# Fitting a minibinder to a Helicobacter DeoR sensor domain

A surface that mixes oily side chains with charged ones poses an awkward problem: a binder must cover the first without stranding the second away from water. This largely helical site, on a DeoR C-terminal sensor domain-containing protein from Helicobacter, set valine, phenylalanine and isoleucine among lysines, amides and acids.

Target sequence: MIILNHSLLETLEIKLINTKEELENTLPSDFLVIGSLELAKFAKLQGIDYAFLGDGVTKALMASSLGAKYLLCKKLVFAKQMQKIAENYLLDMKIISIIHDEKEIEEIATDGIDGVIFWNN

Starting minibinder, 69 residues: NPPPTPDDRRARELIAEIRDLAENEGMNERDARDLLEMLAEGGQSVRGLEILVEVARDLVEVARAAAAQ

The binder began with helices 2 and 3 against the site, and each candidate was made from the working design, the best so far. All structures and binding outcomes here were computed predictions, and none was measured.

## 1. R47E

The R47E variant was predicted to gain affinity and became the working design. On binder helix 3, Arg47 had made no lasting contact, whereas glutamate lay against the target's Tyr89 and hydrogen-bonded to it. A carboxylate suits a tyrosine hydroxyl, though removing a positive charge near a lysine-rich surface may also have helped.

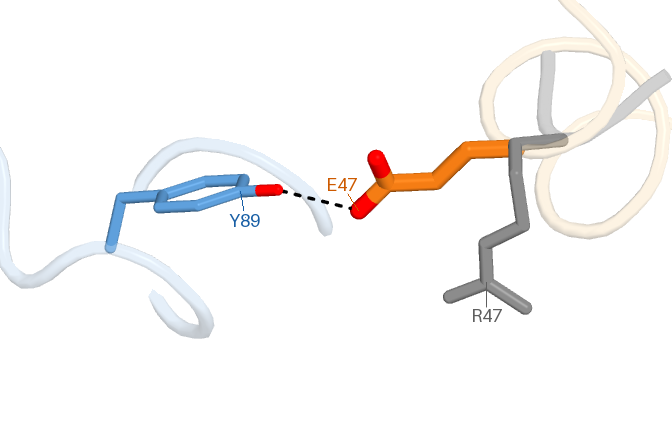
R47E beside Tyr89, with the old side chain gray, the new one orange and target residues blue. Here and below, any dashes link polar atoms that lie close in one sampled model; only those that persist from model to model count as bonds in the text.

## 2. E37K

When it came to E37K, predicted binding got much worse. Glu37, on binder helix 2, had packed and formed a salt bridge with the target's Lys75. Lysine left no reliable pose, plausibly because attraction had become repulsion.

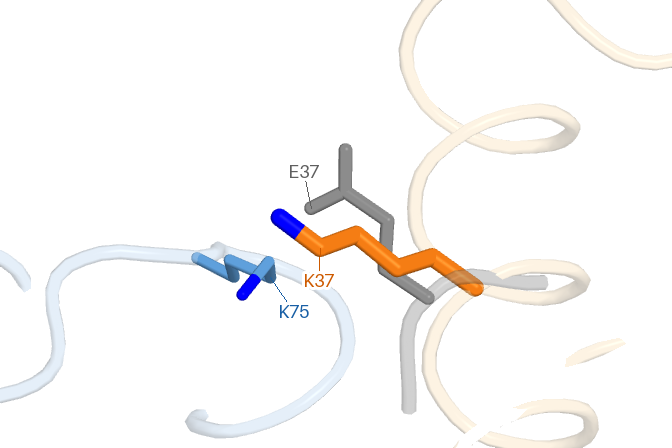
E37K and the target's Lys75.

## 3. E37R

If E37R was applied instead, modelled binding fell steeply. Arginine only grazed the target's Lys75, without the salt bridge, and the binder's Asp31 came off target Val77. Positive charge again seemed the likely problem.

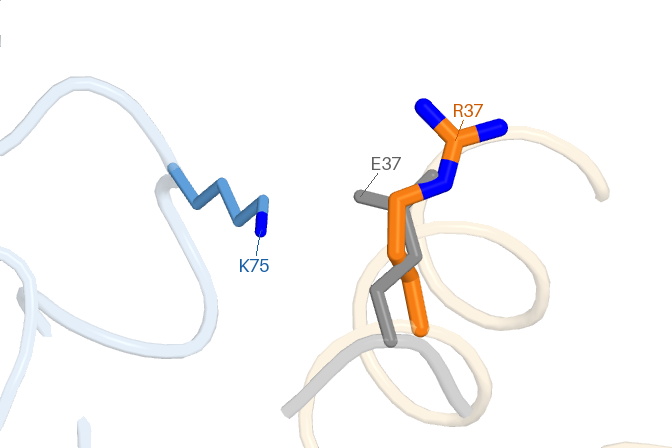
E37R and the target's Lys75.

## 4. G48H+L52Q

With G48H+L52Q, the binder likely ranked far below the working design. Both helix 3 positions kept their contacts with the target's Gln81, and histidine added packing on Val57 and Ile85. However, the binder's Met38 and Glu41 lost their interactions with target Lys75. Bulk at 48 or polarity at 52 could have been responsible.

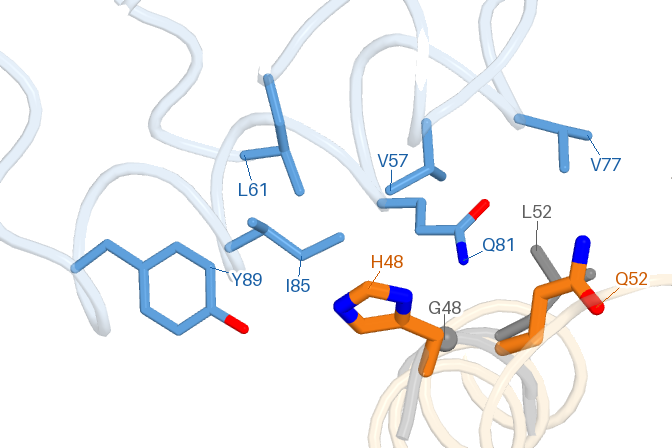
G48H+L52Q with target residues including Val57, Gln81 and Ile85.

## 5. I51Q

The binder was changed by I51Q, and severe impairment of predicted binding followed. Ile51, on helix 3, had nestled against the target's Gln81, Lys84 and Ile85. Glutamine gave no dependable pose, suggesting that this spot needed a hydrophobic side chain.

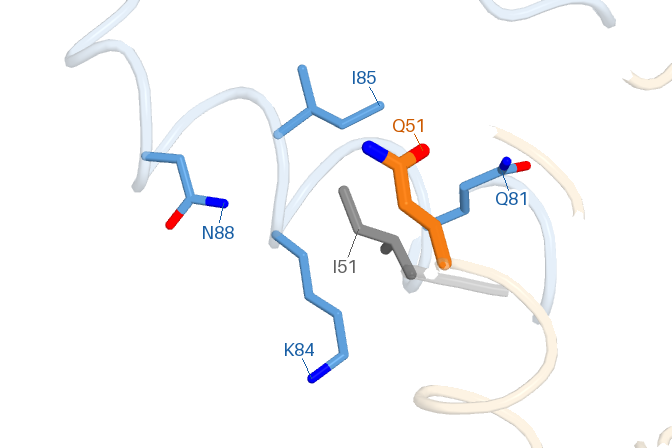
I51Q with the target's Gln81, Lys84, Ile85 and Asn88.

## 6. D31S+E47K

The D31S+E47K variant lost predicted affinity. On helix 2, serine scarcely reached the target's Val77, where Asp31 had packed, while Lys47 gave up the Tyr89 contacts. A new salt bridge from binder Arg30 to target Glu104 did not compensate. Reversing the charge at 47 was a plausible cause, but was not tested alone.

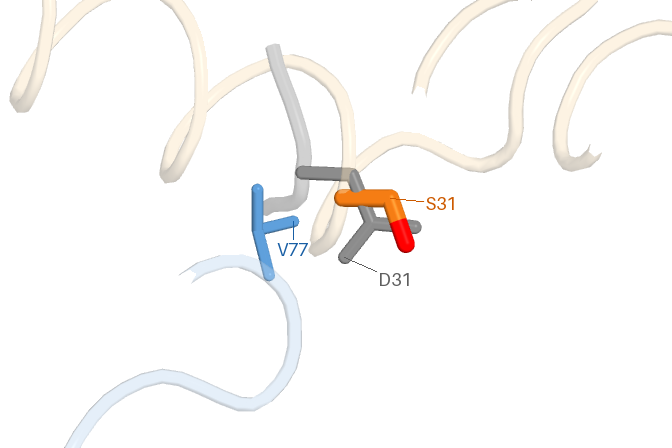
D31S and the target's Val77.

## 7. D58E+V62E

When it came to D58E+V62E, computed binding got better, and both helix 3 edits were carried forward. Asp58 had paired with the target's Lys84; the longer glutamate reached Lys80 too. Glu62 also paired with Lys80, where valine had made no stable contact. Together these bridges apparently outweighed Glu62's closeness to target Asp111 and the loss of the binder's hydrogen bond to Tyr89.

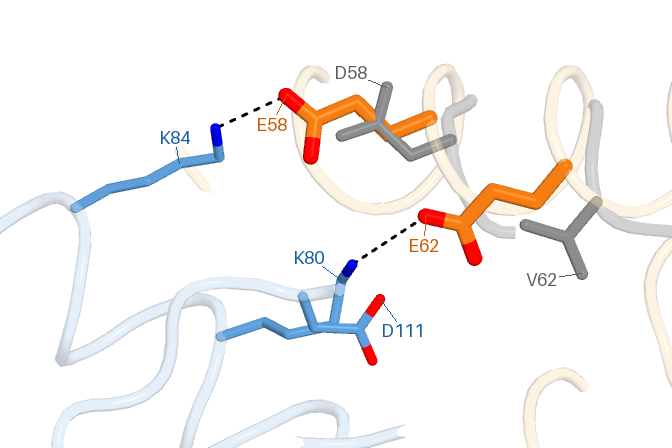
D58E+V62E with the target's Lys80, Lys84 and Asp111.

## 8. D31L+D34R

If D31L+D34R was applied, predicted binding dropped sharply, and no trustworthy pose emerged. On helix 2, Asp31 had brushed the target's Val77 and Asp34 had rested on Lys75. Arginine beside that lysine may have been repelled, though the edits also removed two acids at once.

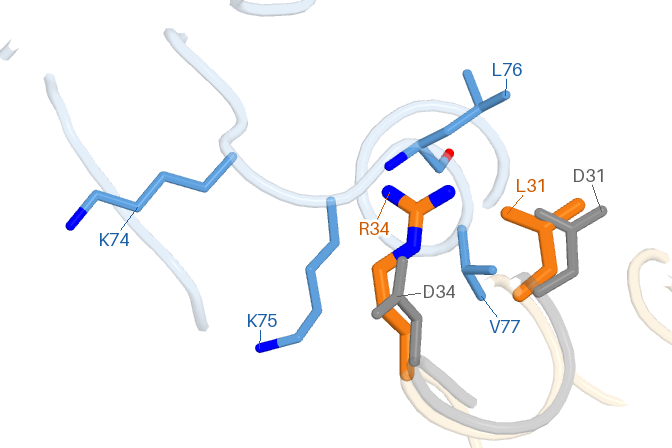
D31L+D34R laid onto the earlier design's pose, near the target's Lys75 and Val77.

## 9. L52M

With L52M, the binder likely ranked far below the working design. Leu52 had packed on the target's Gln81, which methionine hardly met. Binder Val55 gained contact with target Val77, but binder Glu37 stopped packing on Lys75. Since both side chains are hydrophobic, leucine's branched shape probably mattered.

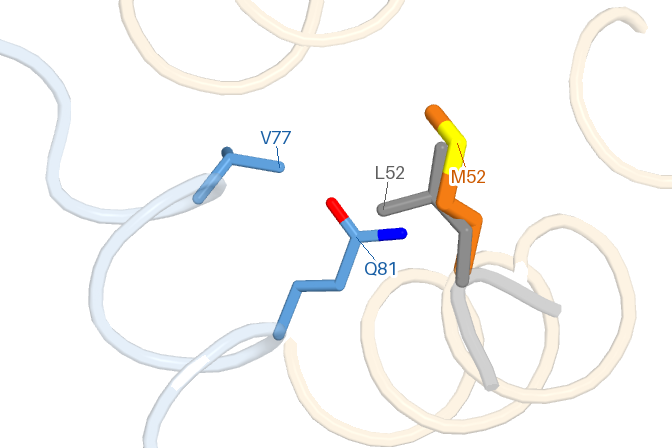
L52M with the target's Val77 and Gln81.

## 10. D34Q+L35E

The binder was changed by D34Q+L35E, and predicted binding was badly impaired. On helix 2, Gln34 let go of the target's Lys75. Glu35 kept leucine's contact with Val77, added Lys75, and hydrogen-bonded to the backbone of Val77 and Phe78. But the pose shifted, breaking the salt bridges from binder Glu37 to Lys75 and binder Arg30 to target Glu107. Burying an acid on a hydrophobic patch may have been costly.

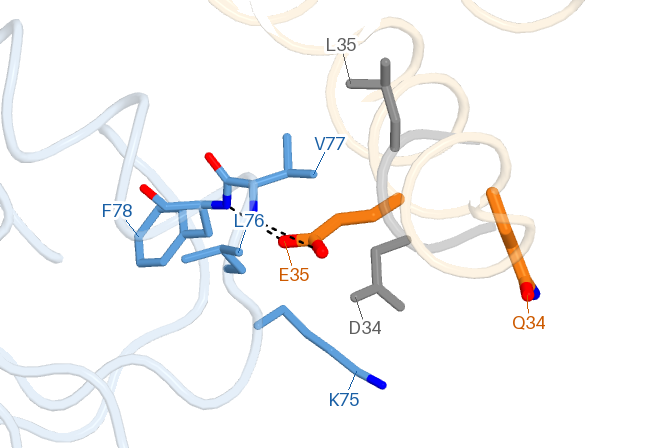
D34Q+L35E with the target's Lys75, Leu76, Val77 and Phe78.

## 11. I51L+E54L

The I51L+E54L variant was predicted to lose affinity. Leu51 still packed on the target's Lys84 and Ile85 but missed Gln81. Further along helix 3, Leu54 only skimmed Lys84, as glutamate had. Either a poorer fit at 51 or the missing acid could explain the decline.

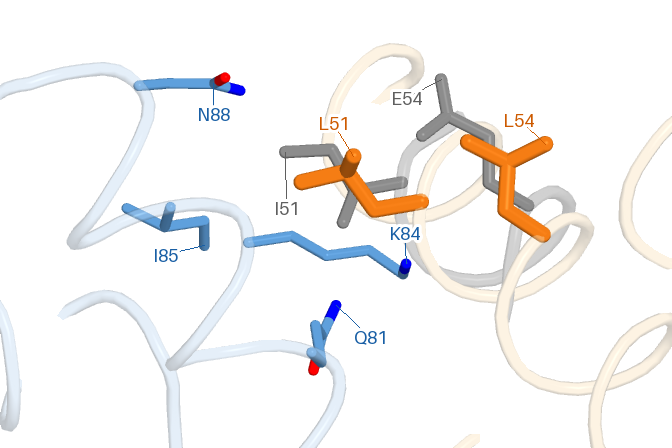
I51L+E54L with the target's Gln81, Lys84, Ile85 and Asn88.

## 12. G48A

When it came to G48A, modelled binding improved, giving a new working design. The backbone hydrogen bond to the target's Gln81 was unchanged, so contacts did not explain the gain. Alanine favors helices more than glycine does and may have steadied helix 3.

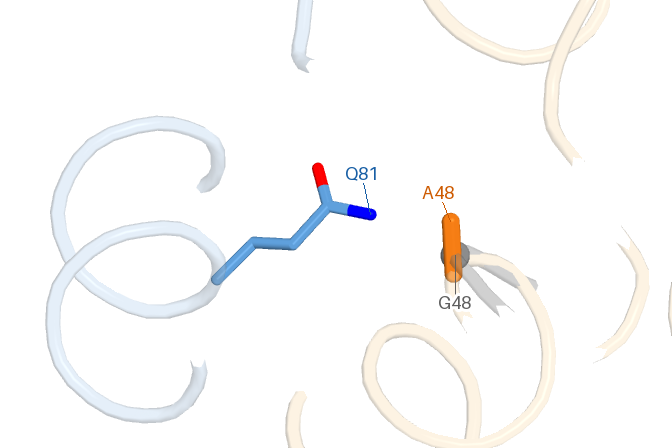
G48A and the target's Gln81.

## 13. D34Y+A48E

If D34Y+A48E was applied, predicted binding went far down, with no credible pose. Asp34 had lain against the target's Lys75, and Ala48 had bonded through its backbone to Gln81. Both replacements were larger, so crowding at either was possible.

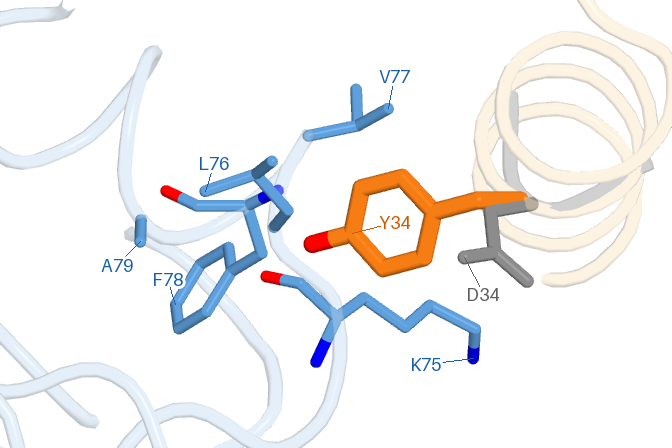
D34Y laid onto the earlier design's pose, near the target's Lys75, Val77 and Phe78.

## 14. D34N

With D34N, the binder likely ranked below the working design. Asparagine kept the packing on the target's Lys75 and added Val77. Because it is nearly aspartate's shape but neutral, the loss suggested that negative charge helped here even without a salt bridge.

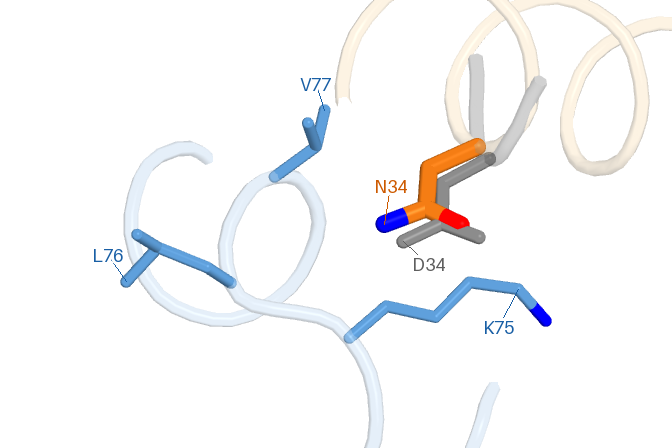
D34N with the target's Lys75, Leu76 and Val77.

## 15. N28K

The binder was changed by N28K, with essentially no net effect on predicted binding, and the edit was not kept. Asn28, in a loop, had no regular partner; lysine formed a salt bridge with the target's Glu107. Meanwhile binder Glu62 came near that same acid and binder Asp31 left Val77, perhaps cancelling the benefit.

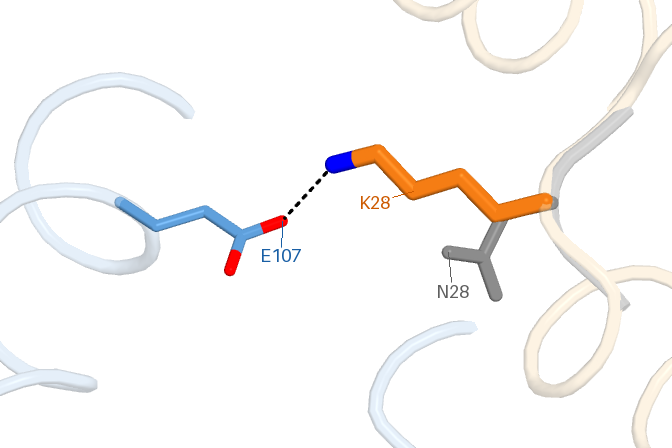
N28K and the target's Glu107.

## 16. A11K+E25G+E37D

The A11K+E25G+E37D variant gained predicted affinity, and all three edits joined the working design. Positions 11, on helix 1, and 25, in a loop, made no persistent target contact before or after. Asp37 kept the negative charge but lost the salt bridge, only grazing the target's Lys75. Binder Leu59 and Glu62 also lost their interactions with target Lys80. The contacts left this gain unexplained, and no single edit could be credited.

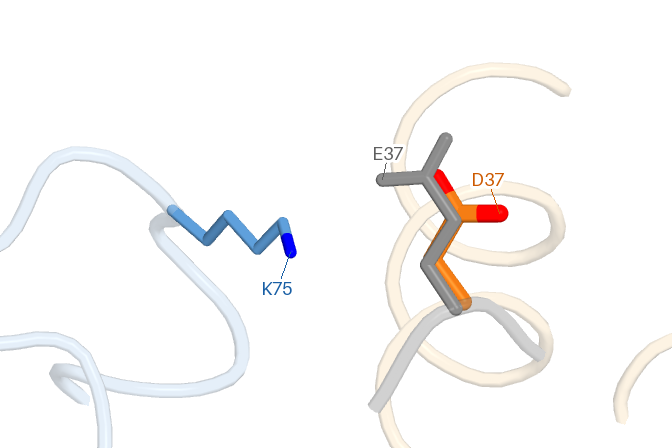
E37D and the target's Lys75.

## 17. D31W

When it came to D31W, computed binding got much worse. Asp31 had packed on the target's Val77, despite lying near Glu107. Tryptophan covered both Leu76 and Val77, but binder Arg30 lost its bridge to Glu107 and binder Glu47 its regained hydrogen bond to Tyr89. The large ring may have disturbed the binder's seating.

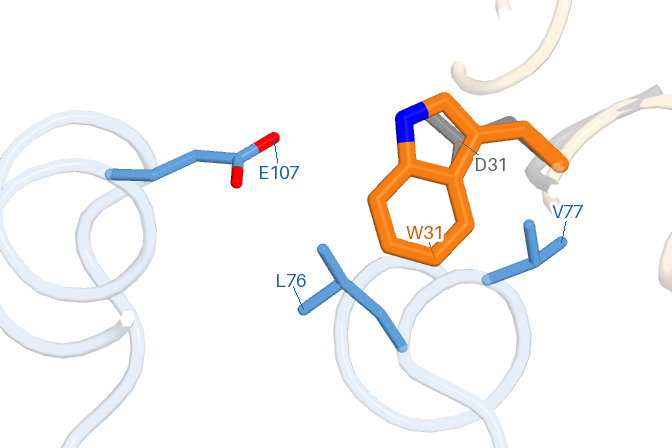
D31W with the target's Leu76, Val77 and Glu107.

## 18. L35G+A48N+L52Q

If L35G+A48N+L52Q was applied, predicted binding fell heavily. Gly35 retained little of leucine's contact with the target's Val77. Asn48 kept the backbone bond to Gln81, but Gln52 largely withdrew from that residue. Losing both leucines probably hollowed out the interface, and renewed contacts with target Lys80 did not make up for it.

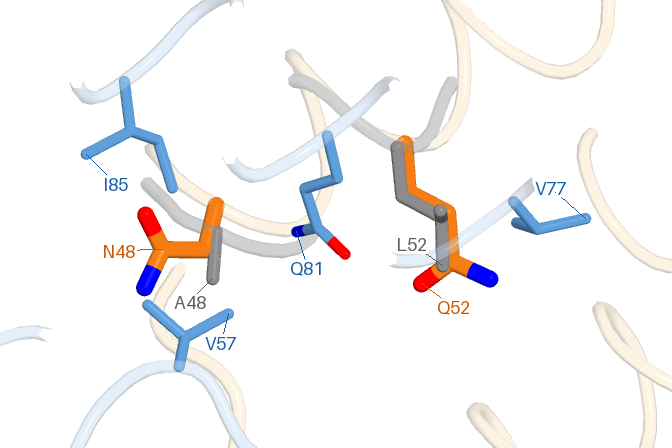
A48N+L52Q with the target's Val57, Val77, Gln81 and Ile85.

## 19. E41R+E58R+E62A

With E41R+E58R+E62A, the binder likely ranked far below the working design and had no convincing pose. Glu41, on helix 2, and Glu62 had sat near the target's Asp55 and Asp111, respectively, so replacing them might have eased repulsion. But Glu58 had paired with target Lys84, and the large swing toward positive charge probably suited this site poorly.

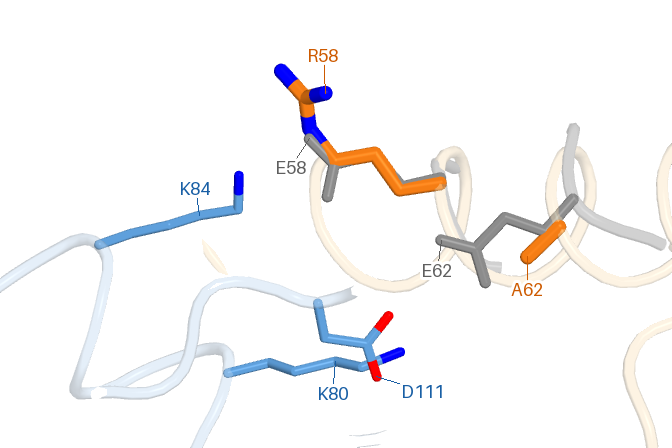
E58R+E62A laid onto the earlier design's pose, near the target's Lys80, Lys84 and Asp111.

## What this target wants from a binder

The best design was candidate 16, carrying A11K+E25G+E37D+R47E+G48A+D58E+V62E. Its interface was confidently modelled, and it was predicted to bind far better than the start.

Final sequence: NPPPTPDDRRKRELIAEIRDLAENGGMNERDARDLLDMLAEGGQSVEALEILVEVARELVEEARAAAAQ

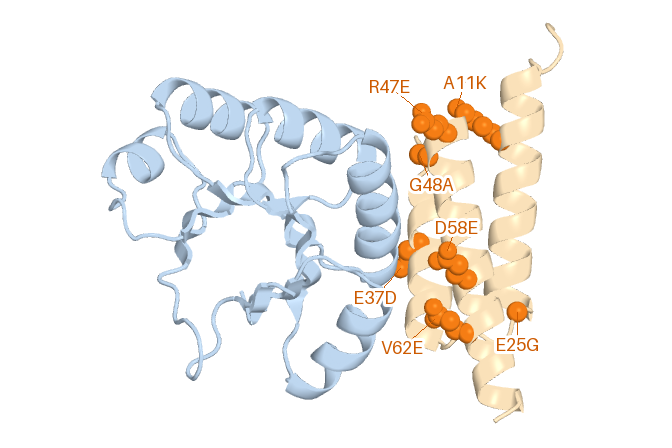
The final complex, with the target pale blue, the binder pale orange and side chains that differ from the start as orange spheres.

The predictions favored a closely fitted hydrophobic center. The binder's Leu35 and Met38 covered target Val77, with Met38 also reaching Lys75 and Phe78, while its Ile51, Leu52 and Val55 packed around target Gln81 and neighboring residues. Ile51 and Leu52 had the most direct support from single edits. Alanine suited binder position 48, whose backbone joined Gln44 in hydrogen-bonding to target Gln81; larger residues there appeared only in combinations that fared badly.

Around that center, the predictions favored acids on the binder: Asp34 and an acid at 37 near target Lys75, Glu47 toward Tyr89, and Glu58, introduced together with Glu62, toward Lys84. The binder's Arg30 supplied a positive partner for target Glu107.

The predictions argued against positive charge facing the target's lysines, polar replacements in the center, and tryptophan at binder position 31. Added contacts were no guarantee of better predicted binding, especially when others were lost elsewhere.